Scientist: The target is plasmid maintenance toxin/cell growth inhibitor, from Glomeromycetes: MNKLSSRLKKGSWSLSKAPVLRSSILFPNGFPQKGEIYQINFSPSRGKEIKEIHPGLVVSNNIQNEYGHYVIVAPITSTLKRERLFELIISPSFKNGLEKRSKILLNQIRSIDKRRLAKYLGQVEPEVMFEVRKKIDLVLD

The starting antibody, numbered sequentially along each chain: VH: QVQLQESGPGLVAPSQSLSITCTVSGFSLILRGVNWVRQPPGKGLEWLGMINPQGLTFYNSALKSRLSISKDNSKSQVFLKMNSLHTDDTARYYCARDSQRGMDYWGQGTTVTVSS VL: DIVLTQSPASLSASVGETVTITCRASGNILGDLAWYQQKQGKSPQLLVYYASNLADGVPSRFSGSGSGTQYSLKINSLQPDDFGSYYCQHPTGQPTFGGGTKLEIK

Predicted structure:
């Protein structure tokens, strides 16, 4: 349940701006939604970062995702070292579209321009998203 | 080993419909999507569309009104249908496995000739 | 819509030479460019992804580079098995292939 959307409906704010960057080819649901996984282009980068095209999980709320120029994402990597406190292991599934067992890097969340979202992969399972939220809360605590 | 194989009608008359089946093995359509690409004789590659693991379809915008992609996960088959054929639709039609790195495995292709 | 323009359209070279094929995008594609090789009579095969990463099994004499709107595929020490057509591709949004470069060995 989206608590932020409920609070905004009480008239404290106006959402009169048009949505930013809608594309049915890029975004099967109209805009990148919380819980969706995309192949993300983190380039251009400096130094070693030119290889930063990999999956990422949209963790920002859907008000930001629809009306903002940016989304907040957690990177996903298939380099499986030990799971650290602020990381979460996720296995490939029908729903999430990942190719390999991976980990979500919740201590590396970052804001990215929506234009860097290259390809829709799927959605995380609801129980995974619940754990994601808990770990983000821990990172920011 | 990953394999994809296309099976199509060969010769089709203009204004009719084309149906091609891609049969896959060595991977699951639940975990990987499939792209369709065609190549007219002596010309380059043209992406037609894809179906992802969840069954969502994406189409070349210029051809979207004539294309339909579907699949049967239990039979490991992906289907391409194209309506209202024109002689310009003569091409070799490929299916290719989708991956985060690109189209990593391709079928042999099947030639479809649209001629009266 | 991104348009990819490959050059040259065809190229002849001898075994052992080094060749470079270019792909120019109509807008900044941020390194999201793949290269495919199609040997005569065969299906395309992925060579390079994300501009510079070699696909599995691709010999190190192939290399990709570039950024922004300009990208290149370089083949060092050309072998007889390398002739065929090469296509660049931008997979974001509507996937777009370049027009191809036909490499003929003298």
């Amino acid at each position: 349940m989206n608590k932020l959307s409920s609070r905004l409906k009480k008239g404290s704010w106006s959402l009169s701006k048009a949505p930013v960057l809608r594309s049915s080819i890029l975004f099967p649901n109209g805009f990148p939604q919380k819980g969706e996984i995309y192949q993300i282009n983190f380039s251009p980068s400096r130094g070693k970062e030119i290889k930063e095209i990999h999956p990422g999980l949209v963790v920002s709320n859907n008000i930001q995702n629809e009306y903002g120029h940016y989304v907040i994402v957690a990177p996903i990597t298939s380099t499986l070292k030990r799971e650290r406190l602020f990381e979460l292991i996720i296995s490939p599934s029908f729903k999430n579209g990942l190719e390999k067992r991976s980990k979500i890097l919740l201590n590396q969340i970052r804001s990215i321009d929506k234009r860097r979202l290259a390809k829709y992969l799927g959605q995380v399972e609801p129980e995974v998203m619940f754990e994601v939220r808990k770990k983000i809360d821990l990172v920011l605590d | 080993q990953v394999q994809l194989q296309e099976s199509g009608p060969g010769l089709v008359a203009p204004s009719q419909s084309l149906s091609i089946t891609c049969t896959v093995s060595g991977f699951s359509l639940i975990l990987r999507g499939v792209n369709w690409v065609r190549q007219p004789p002596g010309k380059g590659l043209e992406w037609l569309g894809m179906i992802n693991p969840q069954g969502l379809t994406f189409y070349n915008s210029a051809l979207k009104s004539r294309l339909s992609i579907s699949k049967d996960n239990s039979k490991s088959q992906v289907f391409l249908k194209m309506n209202s054929l024109h002689t310009d639709d003569t091409a070799r039609y490929y299916c290719a496995r989708d991956s985060q790195r690109g189209m990593d495995y391709w079928g042999q292709g099947t030639t479809v000739t649209v001629s009266s | 819509d991104i348009v990819l323009t490959q050059s040259p359209a065809s190229l002849s070279a001898s075994v052992g030479e080094t060749v470079t094929i270019t792909c120019r995008a109509s807008g900044n594609i941020l390194g999201d460019l793949a290269w495919y090789q199609q040997k005569q009579g065969k299906s395309p095969q992925l060579l390079v992804y994300y501009a510079s990463n070699l696909a599995d099994g691709v010999p190190s004499r192939f290399s990709g580079s570039g950024s922004g709107t300009q990208y290149s595929l370089k083949i060092n020490s050309l072998q007889p098995d390398d002739f065929g057509s090469y296509y660049c591709q931008h997979p974001t949004g509507q996937p777009t292939f370049g027009g191809g470069t036909k490499l003929e060995i003298k």

Colleague: All structures and binding effects here are predicted, not measured.

Scientist: What does VH L56R/VL D32F do?

Colleague: VH Leu56 rests against target Pro28 and Tyr120, while VL Asp32 grazes Asn41, Ile53 and Ala118. The pair is expected to help and becomes the current lead. Arg56 hydrogen-bonds to target Asn29 and the Pro28 backbone, and Phe32 covers Gln39, Ile40, Asn41, Ile53 and Ala118, a partly nonpolar patch that plausibly prefers a ring to a charge.

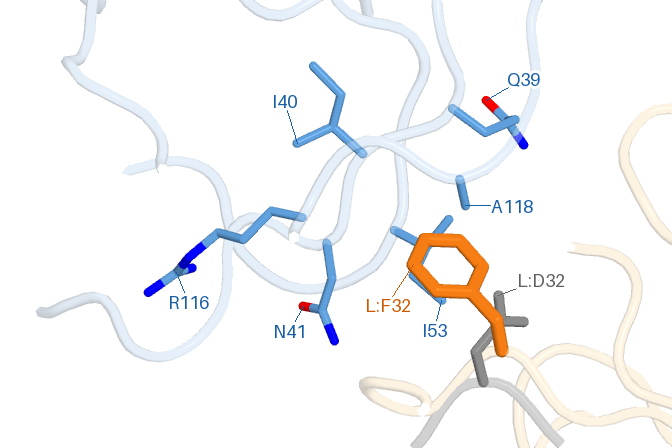
VL D32F beside target Gln39, Asn41 and Ile53, with the old side chain gray, the new one orange and target residues blue. Only one of the repeated predictions is pictured each time, with dashes for its possible hydrogen bonds; the description keeps to bonds found in a majority of the models.

Scientist: And VH Q54R/S99A with VL T92I?

Colleague: VH Gln54 hydrogen-bonds to the target's Phe94 backbone, VH Ser99 bonds through its own backbone to Lys119, and VL Thr92 touches Leu26 and Ala118. The predicted effect is strongly negative. No reliable pose emerges, so the cause is unclear.

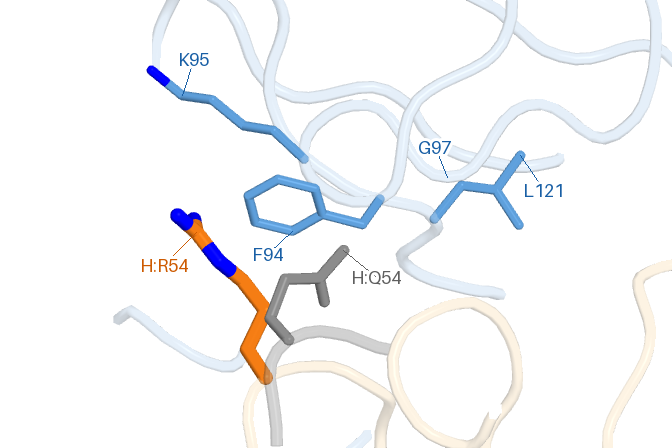
VH Q54R with target Phe94, Lys95 and Leu121.

Scientist: What about VH I30A/VL Y50W?

Colleague: VH Ile30 contacts target Phe94, and VL Tyr50 meets Ile53 and hydrogen-bonds to Gln39. The predicted effect is positive, so both stay. Ala30 only brushes Phe94, and Trp50 keeps Ile53 without the hydrogen bond. The contacts offer no clear explanation.

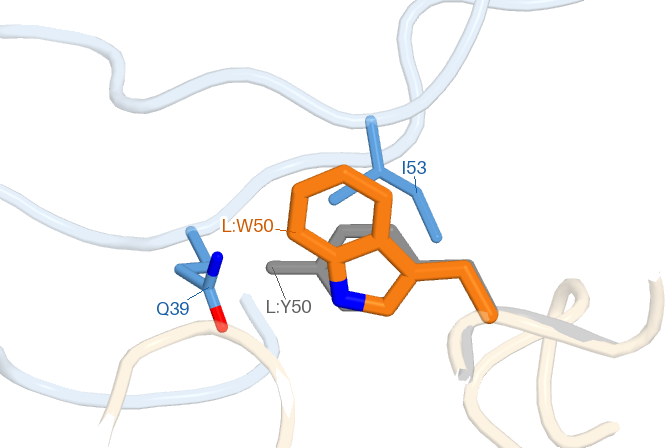
VL Y50W with target Gln39 and Ile53.

Scientist: How does VH Q100R/VL L30F fare?

Colleague: VH Gln100 lies against target Gln39, Glu99 and Leu121, its backbone bonding to the first two. VL Leu30 touches Arg116 and makes a backbone bond to Asn41. This mutant is expected to hurt badly. Arg100 reaches target Pro55, Phe30 shifts to Arg115, and VH Ser99 loses its Lys119 bond, perhaps because the bulkier residues disturb the fit.

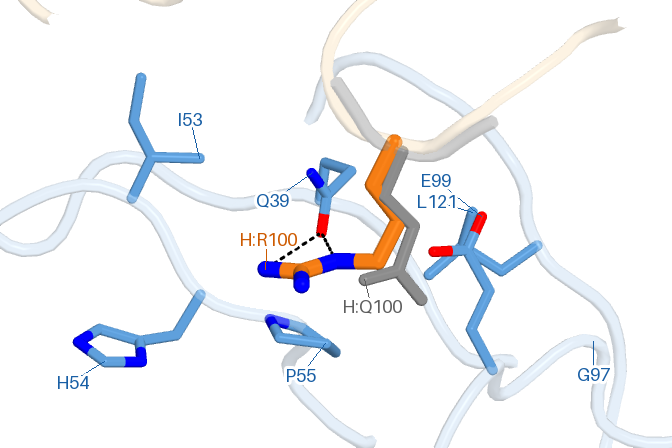
VH Q100R amid target Gln39, Pro55, Glu99 and Leu121.

Scientist: Next is VH L31Y with VL L30Y/G93N.

Colleague: VH Leu31 contacts target Ser93, VL Leu30 meets Asn41 and Arg116, and VL Gly93 skims Ser23, Ile25, Leu26 and Ala118. These are expected to help, and all join the current lead. Both tyrosines keep the old contacts. Asn93 hydrogen-bonds to the target backbone at Leu26 and Tyr120 and leans on Lys119 and Tyr120. Its amide may supply an anchor, though no mutant isolates it.

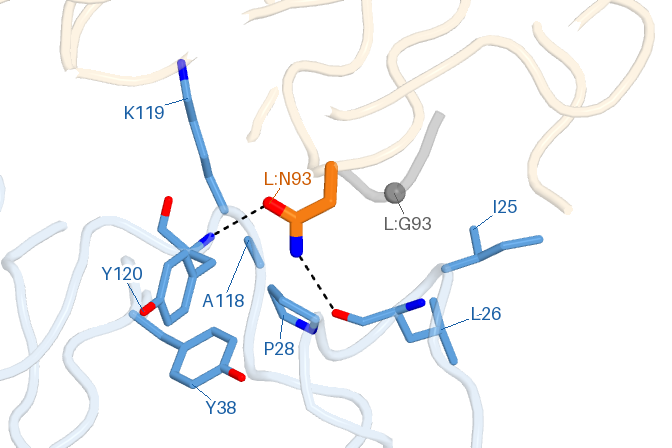
VL G93N near target Leu26, Lys119 and Tyr120.

Scientist: What happens with VH R32F/F58W and VL F32I?

Colleague: VH Arg32 forms a salt bridge with target Glu99, VH Phe58 touches Pro28, and VL Phe32 covers the patch around Ile53. The predicted effect is negative. VH Trp58 bonds to the target's Ile25 backbone, but the salt bridge disappears, VL Ile32 retains only Ile53 and Ala118, and VL Asn93 loses its Leu26 bond. Those losses probably outweigh the gain.

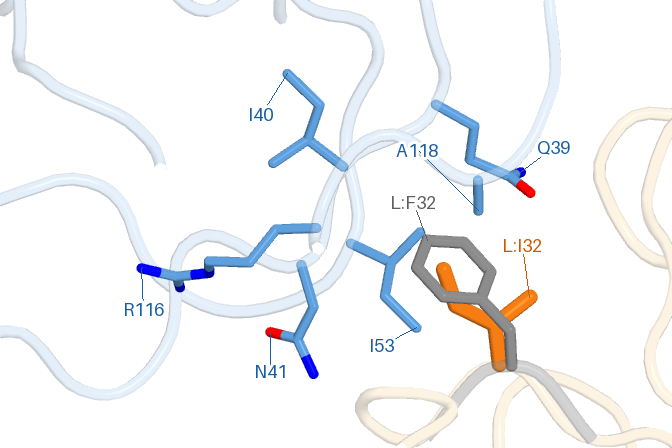
VL F32I with target Gln39, Ile53 and Ala118.

Scientist: And VH D98Q/VL F32E?

Colleague: VH Asp98 pairs with target Lys119, while VL Phe32 spans Gln39 to Asn41, Ile53 and Ala118. They are expected to hurt severely. The pose is uncertain, but removing a salt bridge and putting charge on that patch could each be costly.

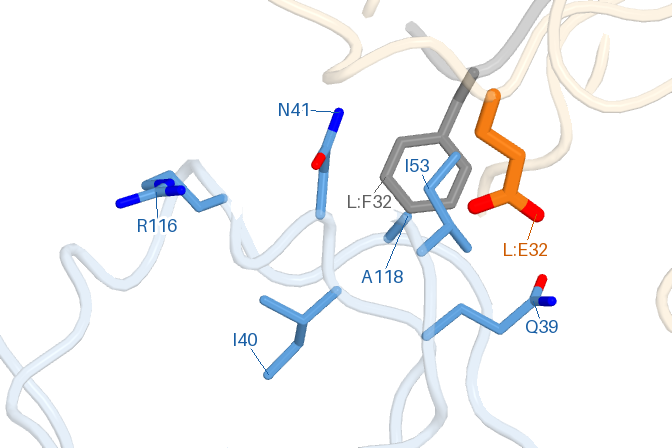
VL F32E laid onto the earlier design's pose, near target Asn41 and Ile53.

Scientist: What of VH F58V/R101Y?

Colleague: VH Phe58 sits against target Pro28, and VH Arg101 is near the similarly charged Lys100. The pair is expected to hurt. Tyr101 removes that repulsion but hardly reaches the target, Val58 has no stable contact, and VH Arg56 loses its Asn29 bond. Weaker support around Pro28 may be responsible.

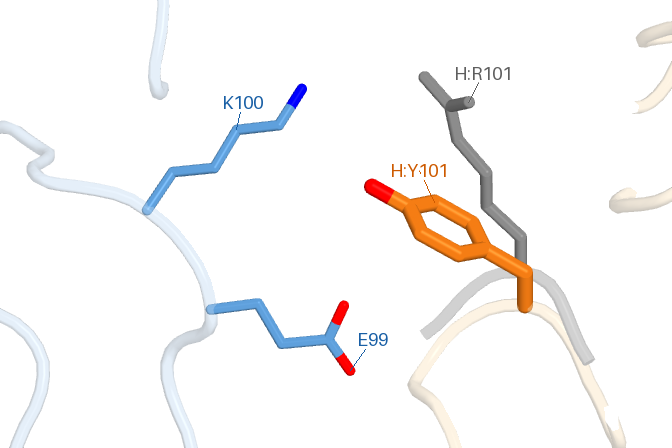
VH R101Y beside target Glu99 and Lys100.

Scientist: How about VL F32W/P91Y?

Colleague: VL Phe32 occupies the target's Ile53 patch, and VL Pro91 just reaches Lys119. The predicted effect is sharply negative, with no dependable pose. Two enlarged side chains might crowd the interface.

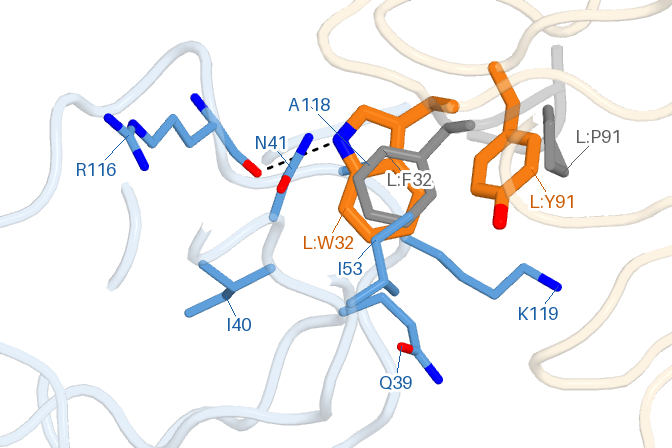
VL F32W/P91Y near target Ile53, Ala118 and Lys119.

Scientist: Suppose VH A30I/R56L and VL F32D restore the starting residues?

Colleague: VH Ala30 brushes target Phe94, VH Arg56 bonds to Pro28 and Asn29, and VL Phe32 covers its patch. Reverting is expected to hurt. Ile30 adds little, Leu56 touches Pro28 and Tyr120 without hydrogen bonds, and Asp32 retains only Ile53. That supports the Arg56 and Phe32 pairing without separating their contributions.

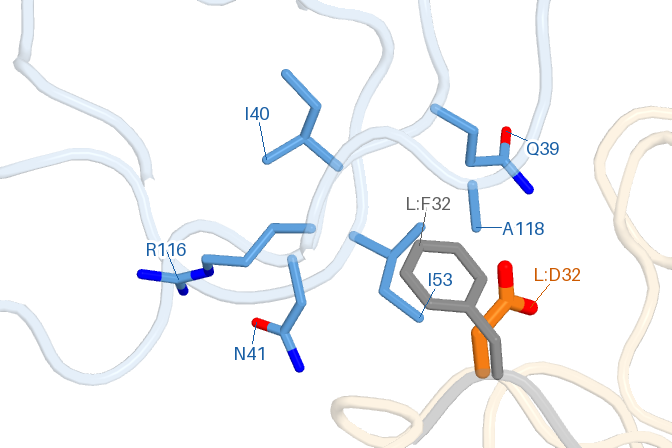
VL F32D with target Asn41, Ile53 and Ala118.

Scientist: What does VL T92D/N93V change?

Colleague: VL Thr92 grazes target Lys119, and VL Asn93 bonds to the Leu26 and Tyr120 backbones. The predicted effect is large and negative. Asp92 touches Ala118, while Val93 lies against Arg22 and Leu26. Valine's side chain cannot hydrogen-bond, which likely costs the anchor.

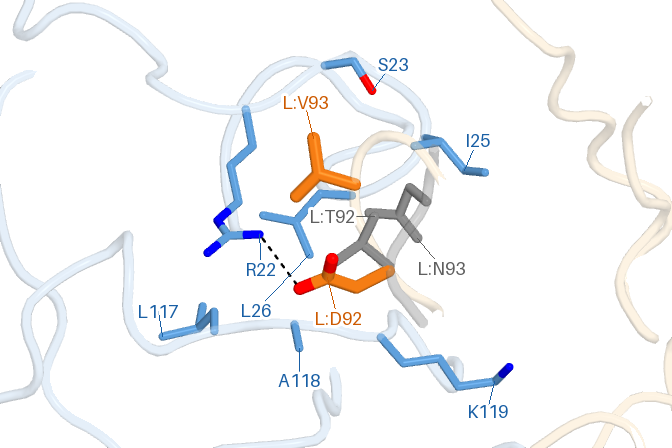
VL T92D/N93V near target Arg22, Leu26 and Ala118, with the old binder laid onto the new pose.

Scientist: And VL Y30G/P91Q?

Colleague: VL Tyr30 rests on target Arg116 and bonds through its backbone to Asn41, while VL Pro91 has minimal contact with Lys119. This mutant is expected to help and becomes the current lead. Gly30 keeps the backbone bond, suggesting the ring is dispensable, and Gln91 only skims Ala118 and Lys119. No new interaction explains the gain.

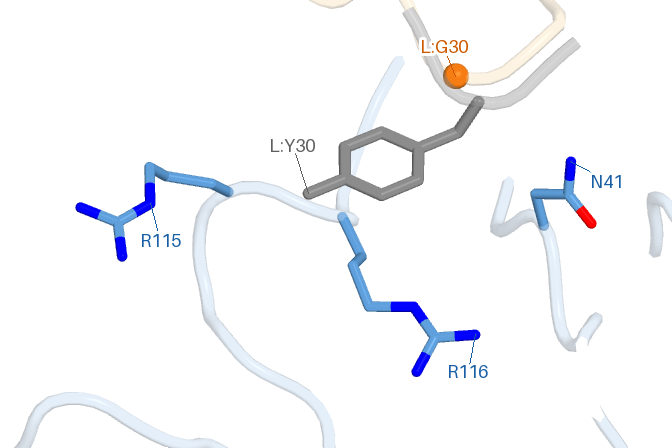
VL Y30G with target Asn41, Arg115 and Arg116.

Scientist: What about VH S99G/VL F32Y?

Colleague: VH Ser99 makes a backbone bond to target Lys119, and VL Phe32 lies across the Ile53 patch. These are expected to hurt greatly. Yet Gly99 keeps its bond, and Tyr32 adds hydrogen bonds to the target backbone from Gln39 to Asn41. The contacts don't account for this, though burying a hydroxyl or loosening the VH loop might.

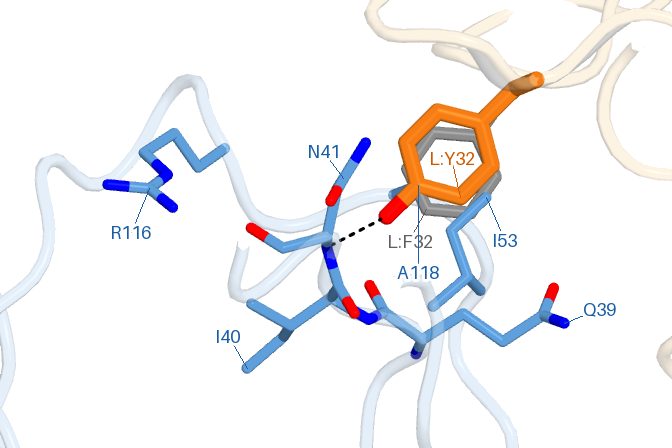
VL F32Y beside target Gln39, Ile40 and Asn41.

Scientist: How does VH Q100V with VL Q91E/N93Y do?

Colleague: VH Gln100 contacts target Gln39, Glu99 and Leu121, VL Gln91 skims Ala118 and Lys119, and VL Asn93 bonds to Leu26 and Tyr120. The predicted effect is heavily negative. Val100 preserves the contacts and Glu91 remains marginal, but Tyr93 turns to target Arg22. Losing the asparagine's bonds is again a likely cause.

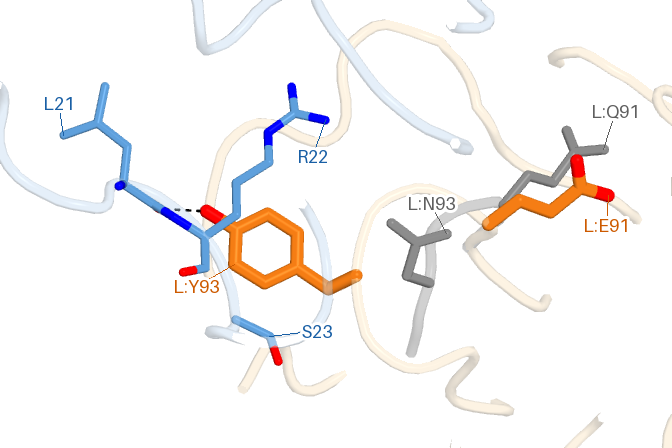
VL Q91E/N93Y near target Leu21, Arg22 and Ser23, with the old binder laid onto the new pose.

Scientist: Which design is best overall?

Colleague: The one carrying VH I30A/L31Y/L56R and VL L30G/D32F/Y50W/P91Q/G93N. It is predicted to be far better than the start, with a confidently modelled interface: VH: QVQLQESGPGLVAPSQSLSITCTVSGFSLAYRGVNWVRQPPGKGLEWLGMINPQGRTFYNSALKSRLSISKDNSKSQVFLKMNSLHTDDTARYYCARDSQRGMDYWGQGTTVTVSS VL: DIVLTQSPASLSASVGETVTITCRASGNIGGFLAWYQQKQGKSPQLLVYWASNLADGVPSRFSGSGSGTQYSLKINSLQPDDFGSYYCQHQTNQPTFGGGTKLEIK

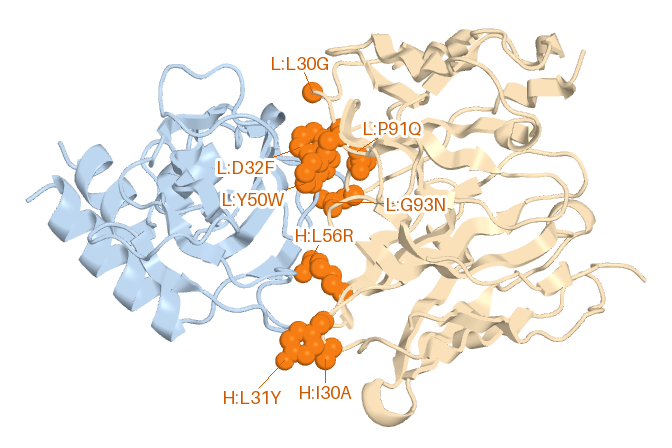
The final complex, with the target pale blue, the binder pale orange and side chains differing from the start as orange spheres.

Scientist: So what does this target want?

Colleague: The predictions favor VL Phe32 on the patch around target Ile53 and Ala118, with VL Trp50 alongside. They favor hydrogen-bonding side chains facing the target's backbone: VL Asn93 at Leu26 and Tyr120, VH Arg56 at Pro28, and VH Gln54 at Phe94, Lys95 and Leu121. They also favor keeping VH Phe58 against Pro28 and both salt bridges, VH Arg32 to Glu99 and VH Asp98 to Lys119. Position 30 can be small in either chain.

They discourage charged, aliphatic or larger residues at VL 32, losing the amide at VL 93, and replacing VH Ser99 or Gln100. Every mutant combines replacements, so each single-position preference remains an inference.